Substitutions in a minibinder against an FCD domain-containing protein

The target is an FCD domain-containing protein from Actinomycetes.

Target sequence, possibly a single domain: MGAEENDRDFSPMLYDVMRELATQLSGRYVEWMDQASSASDEAHWRAEHFRVMREARAVDPDSRSAIEEHTAKIRAELADMPLHAPVLT

Starting binder sequence: GVKEVKKLPIRKADINGRLFVYADAVVEQDGKEKEYDFGILAKDKENKGKYLVFYSDVDTEEYHVLDDVDVPGVKTREQVIELIKKVLA

Folding the sequences together gives this model.
């Protein structure tokens, strides 16, 4: 709150790291969509791919705190992903 | 079709050995600037010219899924541009 001005003077690499992680996460969902055995599972993973990309694009590139918060969210989501696509039907 | 690709931020990921490419394409189409999100996944680990392509119009959110898009590759910026022109033609 009192340090929001420092949020704007940070390395541009921080944003690029967030977008690289989002690309990794999105690609995992696209792989799962490609592996899906039903149209319902395919549609679910397709929606997750688009959500990931939409959320990453919405992050304010001039806000260090927003970038770091979203990076933590992506890392947590990646860490929770199983090795293989779960069957949802 | 597409007259010009004006901006094309590209990010890449390795998804269990398969190349995944994200591209945010700003193109000139029918006298207007349009922005599309592209997700492109190699169908196999050898990248033998078959790609699963997802793209959406950023403004309308209308999306398209194209299975087995056949191009020589998507490793270079020029190759991604050629895929985009083919898909949006």
């Amino acid at each position: 709150m009192g340090a929001e001005e420092n949020d704007r003077d940070f390395s541009p690499m921080l944003y690029d790291v967030m977008r690289e992680l989002a690309t990794q996460l999105s690609g995992r969902y696209v792989e799962w969509m490609d592996q899906a055995s039903s149209a319902s599972d395919e549609a679910h993973w397709r929606a997750e791919h688009f959500r990931v990309m939409r959320e990453a694009r919405a992050v304010d590139p001039d806000s260090r705190s927003a970038i770091e918060e979203h990076t933590a969210k992506i890392r947590a989501e990646l860490a929770d992903m199983p090795l293989h696509a779960p069957v949802l039907t | 079709g597409v007259k010009e690709v004006k901006k094309l931020p590209i990010r890449k990921a390795d998804i269990n050995g398969r190349l995944f490419v994200y591209a945010d394409a700003v193109v000139e189409q029918d006298g207007k600037e349009k922005e599309y999100d592209f997700g492109i996944l190699a169908k196999d680990k050898e990248n033998k010219g078959k790609y699963l392509v997802f793209y959406s119009d950023v403004d309308t959110e209308e999306y398209h899924v194209l299975d087995d898009v056949d191009v020589p590759g998507v490793k270079t910026r020029e190759q991604v541009i050629e895929l985009i022109k083919k898909v949006l033609a």

All structures and binding effects described here are computed, not measured.

1. How should the binder's A13→L variant rank against the reference, the best design so far, which here is the starting binder? Result: Far below it in predicted binding. On strand 2, alanine rests against target T23 and Q24, whereas leucine keeps only T23. Binder I15 also loses target Q24 and R28, and binder N16 loses its hydrogen bond to target E31. The larger side chain probably pushes this edge of the binder out of place.

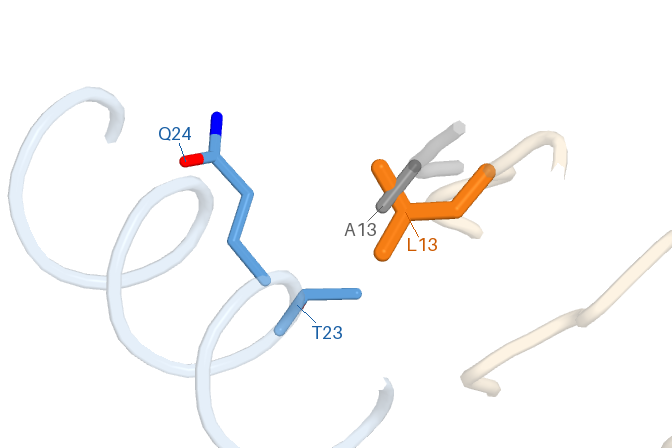
Binder A13→L beside target T23 and Q24, with the old side chain gray, the new one orange and target residues blue. Throughout, dashed lines are the polar contacts of just the one model drawn; the text counts only contacts that most of the models share.

2. Does I15→H impair this binder's hold on the target? Result: Yes, predicted binding is severely impaired. Isoleucine on strand 2 lies across target Q24, G27, R28 and E31. With histidine, the binder cannot be placed reliably, so the new contacts are unknown. A polar ring may fit this stretch of helix less well than a branched hydrocarbon.

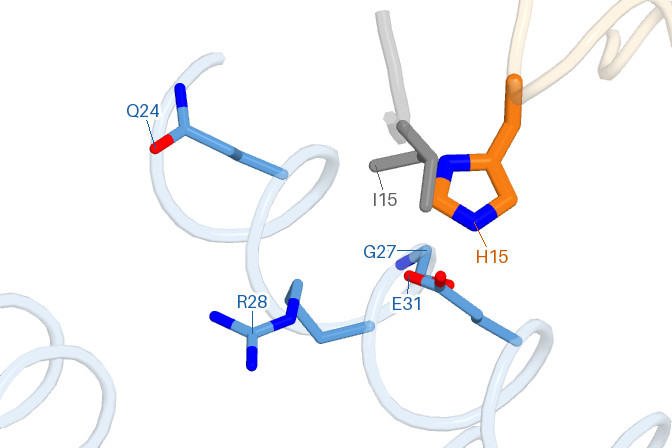
Binder I15→H with target Q24, G27, R28 and E31.

3. How does the binder substitution F20→Q alter the interaction? Result: The predicted interaction is greatly diminished. Phenylalanine on strand 3 covers target T23, S26, G27 and V30, while the glutamine variant yields no trustworthy bound arrangement. Glycine leaves a hollow on a helix surface, and a flat, nonpolar ring plausibly fills it better than a flexible amide.

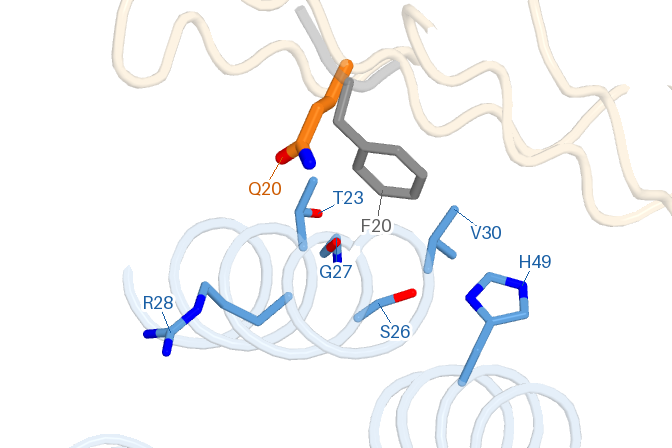
Binder F20→Q, laid onto the earlier design's pose, with target T23, S26, G27 and V30.

4. Is binding worse or better with Y63→E in the binder? Result: Better, by prediction. Tyrosine on strand 6 touches target F50 and hydrogen-bonds to target R46. Glutamate keeps the F50 contact and forms a salt bridge with target R54, while binder V65 settles against target R46 and F50. Either the charge pair or the new packing could contribute. This variant becomes the reference.

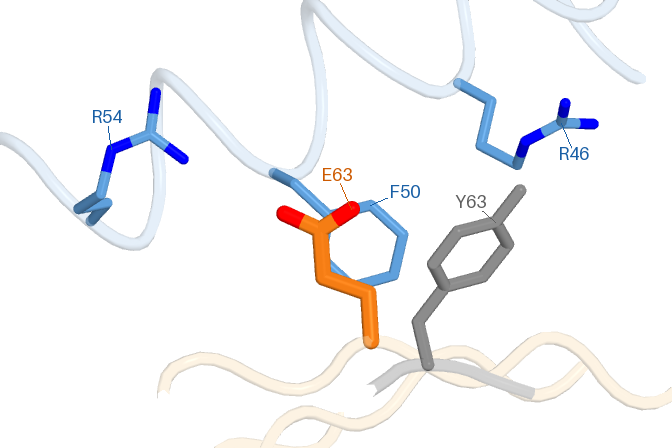
Binder Y63→E near target R46, F50 and R54.

5. Where should the binder's D37→Y variant rank against the reference? Result: Below it in computed binding. Aspartate on strand 4 touches target M53 and forms a salt bridge with target R57. Tyrosine spreads over target F50, M53 and R57 but carries no charge, suggesting that the added surface does not repay the lost pairing.

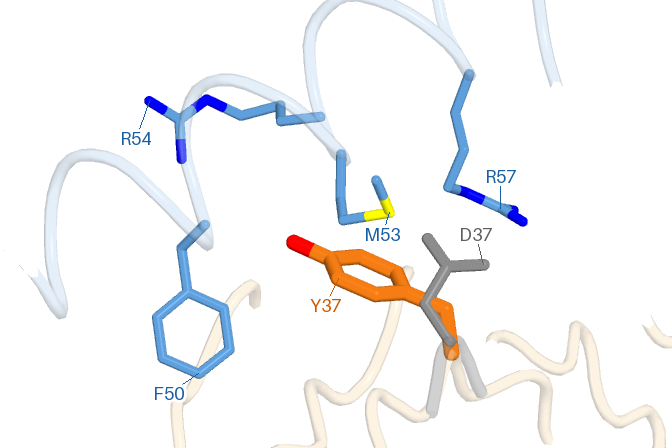
Binder D37→Y with target F50, M53, R54 and R57.

6. Does S56→Y in the binder impair binding? Result: No; predicted binding is left about intact. Serine on strand 5 contacts target F50, and tyrosine reaches target R54 as well. There appears to be room for a ring here, but no clear reward, and the reference keeps serine.

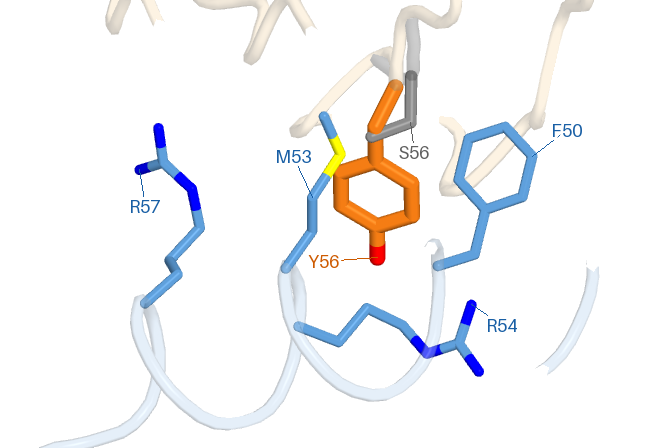
Binder S56→Y beside target F50, M53, R54 and R57.

7. What does the binder substitution F20→W do to the interaction? Result: The modelled interaction is diminished. Tryptophan retains target G27 and V30, reaches H49 and hydrogen-bonds to the backbone of T23, but gives up S26. Binder A13, I15 and N16 lose contact with target Q24, R28 and E31, respectively. The larger ring seems to fit at its neighbours' expense.

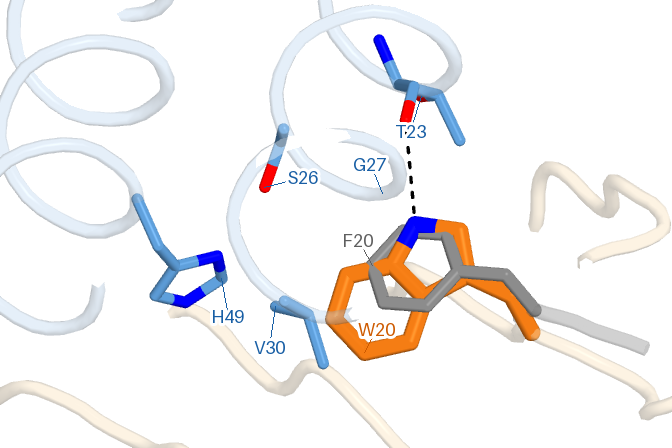
Binder F20→W among target T23, S26, G27, V30 and H49.

8. Is binding worse or better when the binder carries E63→L? Result: Far worse, as computed. Leucine still meets target F50 but cannot form the salt bridge with target R54. Binder L52 also parts from target M33, and binder V65 from target F50. The penalty may reflect the lost charge pair and this looser packing together.

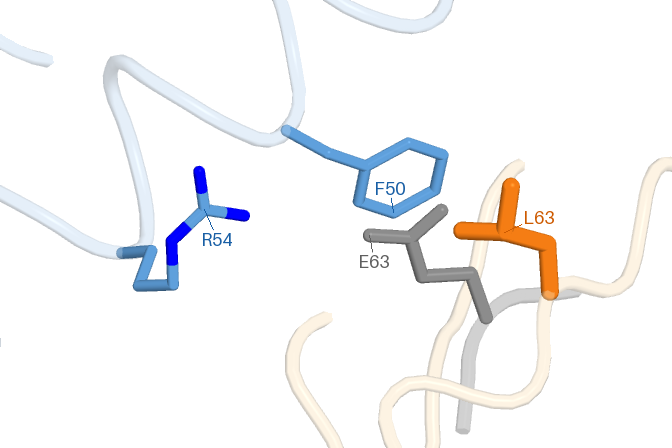
Binder E63→L with target F50 and R54.

9. How should the binder's R11→S variant be ranked? Result: Far below the reference in predicted binding. Arginine on strand 2 stretches along target R19, E20 and T23 and pairs with target D16, despite the like charge of R19 nearby. Serine reaches only target T23, with a hydrogen bond, and binder I15 loses target R28. Length, positive charge or both probably matter here.

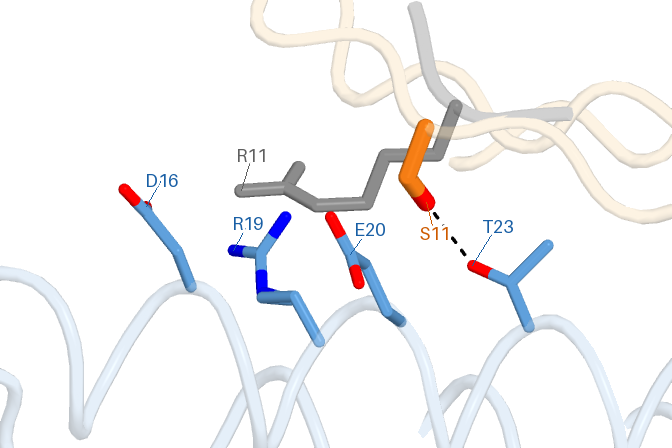
Binder R11→S near target D16, R19, E20 and T23.

10. Does Y22→T in the binder impair binding? Result: No, it is predicted to improve binding. On strand 3, threonine trades tyrosine's hydrogen bond to target R19 for one to target T23, staying against T23 and M53. Binder D24 gains a salt bridge with target R19, although binder R11 loses its own with target D16. Threonine suits β-strands, and its small size may free the target arginine for its new partner. The reference now carries Y63→E and Y22→T.

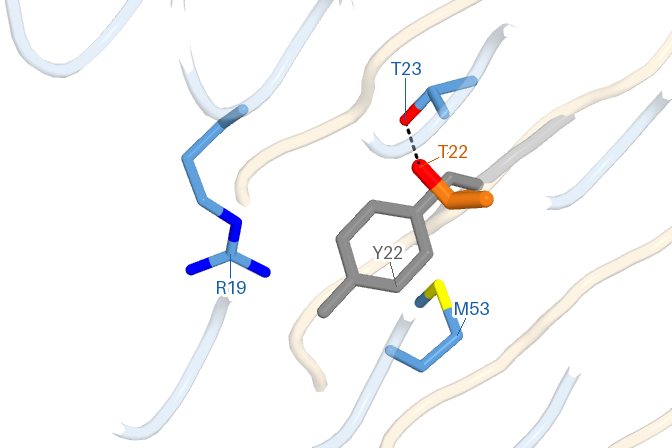
Binder Y22→T with target R19, T23 and M53.

11. How does F20→L in the binder alter the interaction? Result: The computed interaction is diminished. Leucine only grazes target T23, S26 and G27, and misses target V30, all of which phenylalanine covers. Taken with the glutamine and tryptophan variants, this suggests that the site needs a particular size and shape as well as nonpolar character.

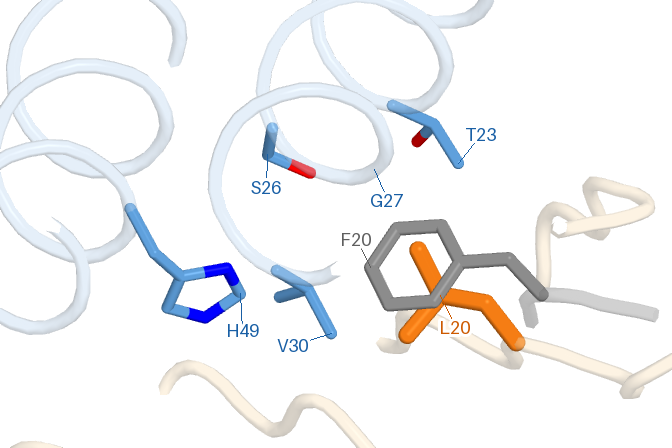
Binder F20→L among target T23, S26, G27, V30 and H49.

12. Is binding worse or better with the binder substitution L41→N? Result: Neither; the prediction is essentially unchanged. Both side chains touch target V30 from strand 4, so this contact apparently does not require a hydrophobic residue. Leucine stays in the reference.

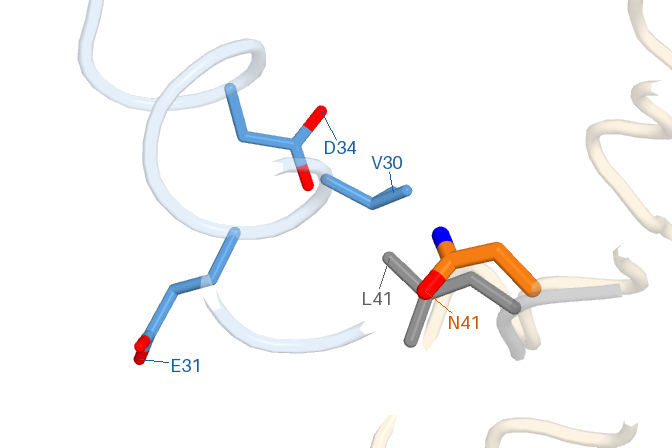
Binder L41→N beside target V30, E31 and D34.

13. Where does the binder's F54→Y variant rank? Result: Below the reference in modelled binding. Phenylalanine on strand 5 sits among target V30, M33, H49 and F50, and tyrosine loses F50. Binder V65 shifts from target F50 to M33, and binder E63 loses its salt bridge with target R54. The added hydroxyl may be too bulky or polar for this largely nonpolar patch.

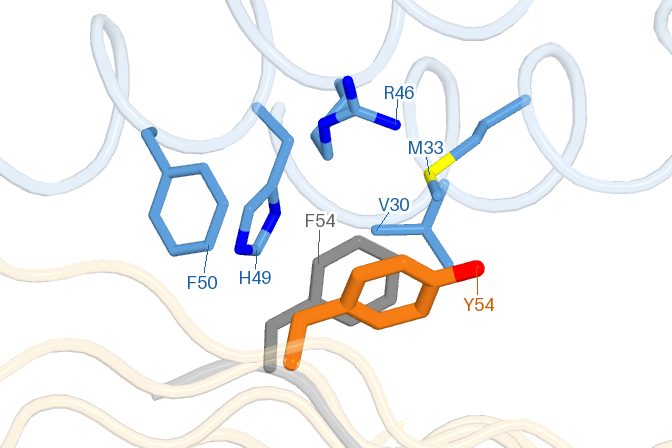
Binder F54→Y with target V30, M33, H49 and F50.

14. Does the binder substitution R11→K impair binding? Result: No; binding is expected to stay much the same. Like arginine, lysine runs along target R19, E20 and T23. It adds a salt bridge with target D16, while binder D24 loses its bridge with target R19. Either long, positive side chain seems to serve, and the reference retains arginine.

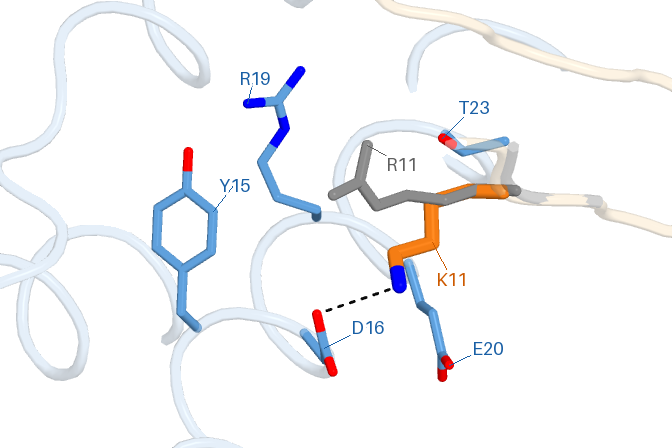
Binder R11→K near target D16, R19, E20 and T23.

15. What effect does I15→K in the binder have on the interaction? Result: The predicted interaction is diminished. Lysine keeps isoleucine's contacts with target G27 and E31 and adds a hydrogen bond to the backbone of target Q24, but binder N16 no longer rests against target E31. These small shifts do not clearly explain the drop, though the histidine variant also points to a nonpolar preference.

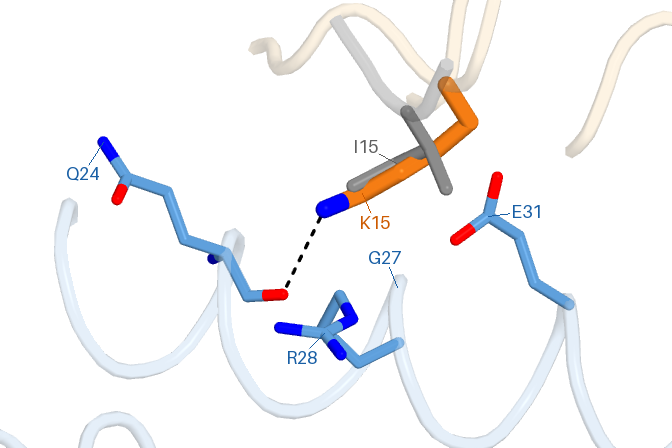
Binder I15→K with target Q24, G27, R28 and E31.

16. Is binding worse or better with F54→L in the binder? Result: Better, as modelled. Leucine meets the same target residues as phenylalanine: V30, M33, H49 and F50. Binder A13, I15 and D37 gain contacts with target T23, R28 and M53, respectively, so the smaller side chain may let the sheet seat more closely. The bridge from binder E63 to target R54 disappears, as it does with F54→Y, so that loss alone does not decide the outcome. F54→L joins the reference.

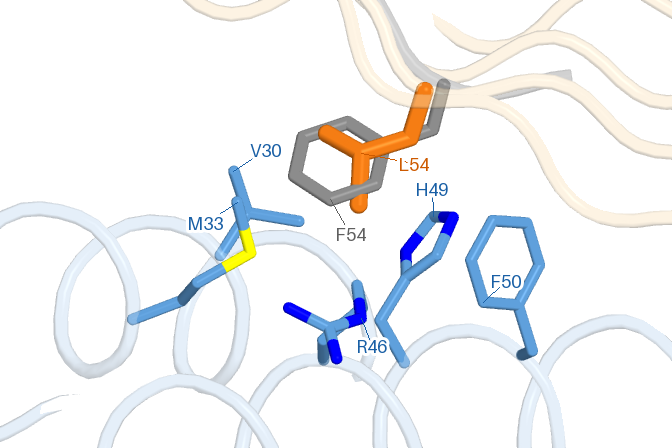
Binder F54→L among target V30, M33, H49 and F50.

17. How should the binder's D24→L variant rank against the reference? Result: About level in predicted binding. Aspartate on strand 3 forms salt bridges with target R19 and R57, whereas leucine merely brushes R57. Binder E35 also loses target R57, while binder R11 regains its bridge with target D16. The lost pairs may be worth little, or the regained one may compensate. Aspartate is kept.

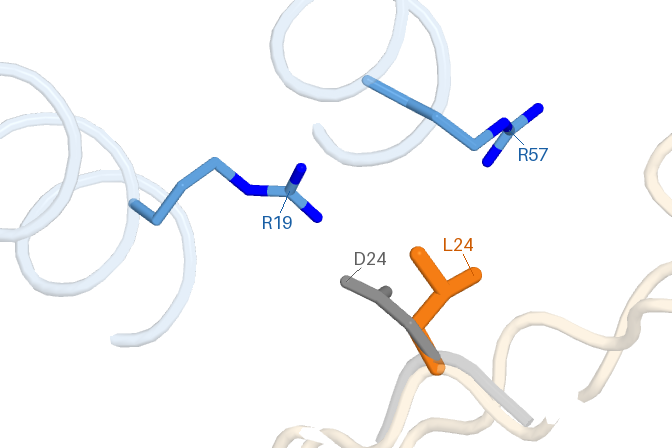
Binder D24→L with target R19 and R57.

18. Does E63→M in the binder impair binding? Result: No; computed binding is about the same. In this reference, glutamate touches target F50 without bridging to target R54, and methionine does likewise. Having no bridge to lose may explain the contrast with E63→L, as may methionine's flexible, unbranched shape. Glutamate remains in the reference.

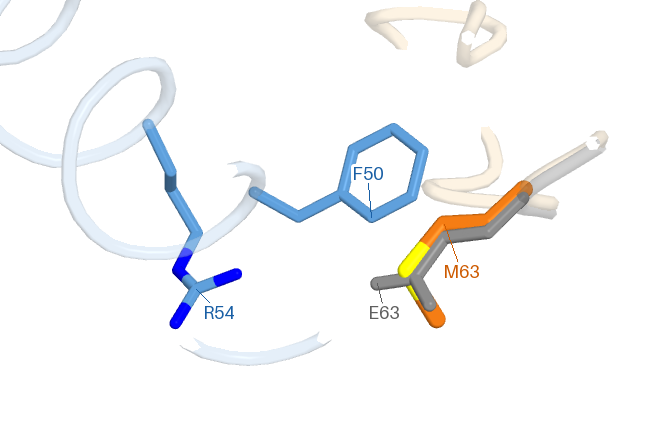
Binder E63→M beside target F50 and R54.

19. How does the binder substitution R18→K alter the interaction? Result: It leaves the predicted interaction essentially unaltered. Arginine on strand 3 pairs with target D34, while lysine lies against target E31 and pairs with it instead. One salt bridge apparently stands in for the other, and the substitution is not carried forward.

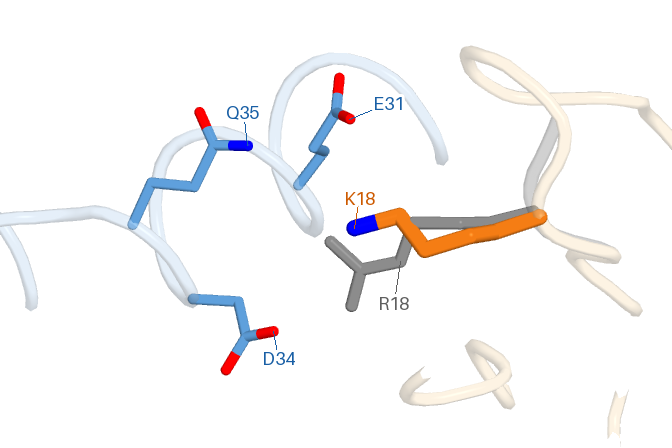
Binder R18→K near target E31, D34 and Q35.

The best design overall combines Y63→E, Y22→T and F54→L. It ranks far above the start in predicted binding, and its interface is modelled with confidence.

Final binder sequence: GVKEVKKLPIRKADINGRLFVTADAVVEQDGKEKEYDFGILAKDKENKGKYLVLYSDVDTEEEHVLDDVDVPGVKTREQVIELIKKVLA

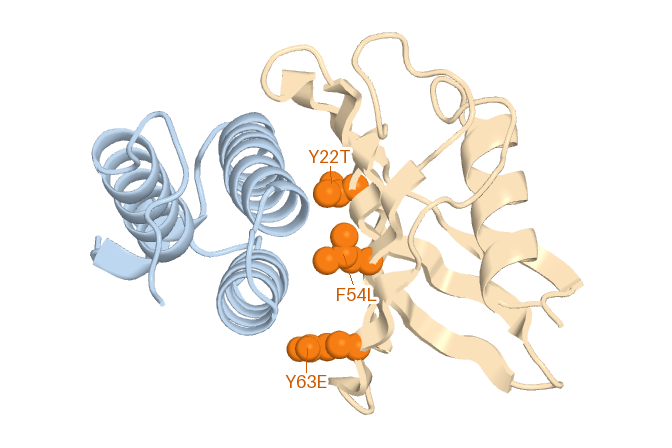
The final complex, with the target pale blue, the binder pale orange and side chains that differ from the start as orange spheres.

The predictions favor a binder whose sheet lies closely against the target's helices. Over target T23 to E31, they prefer a small residue at binder position 13, a branched nonpolar one at 15 and phenylalanine at 20. Binder position 11 does well with a long, positive side chain, and 22 with a compact threonine that hydrogen-bonds to target T23. Against target V30, M33, H49 and F50, leucine at binder position 54 is preferred to either aromatic residue tried.

Near the target's arginines, the predictions favor aspartate over tyrosine at binder position 37, and glutamate over tyrosine or leucine at 63, although methionine serves about equally there in the final design. Binder positions 18, 24, 41 and 56 tolerate the substitutions tried. The binder changes to avoid are added bulk at 13, polar residues at 15, a short side chain at 11, a hydroxyl-bearing ring at 54, and glutamine, leucine or tryptophan at 20. An added hydrogen bond or salt bridge does not by itself ensure better predicted binding.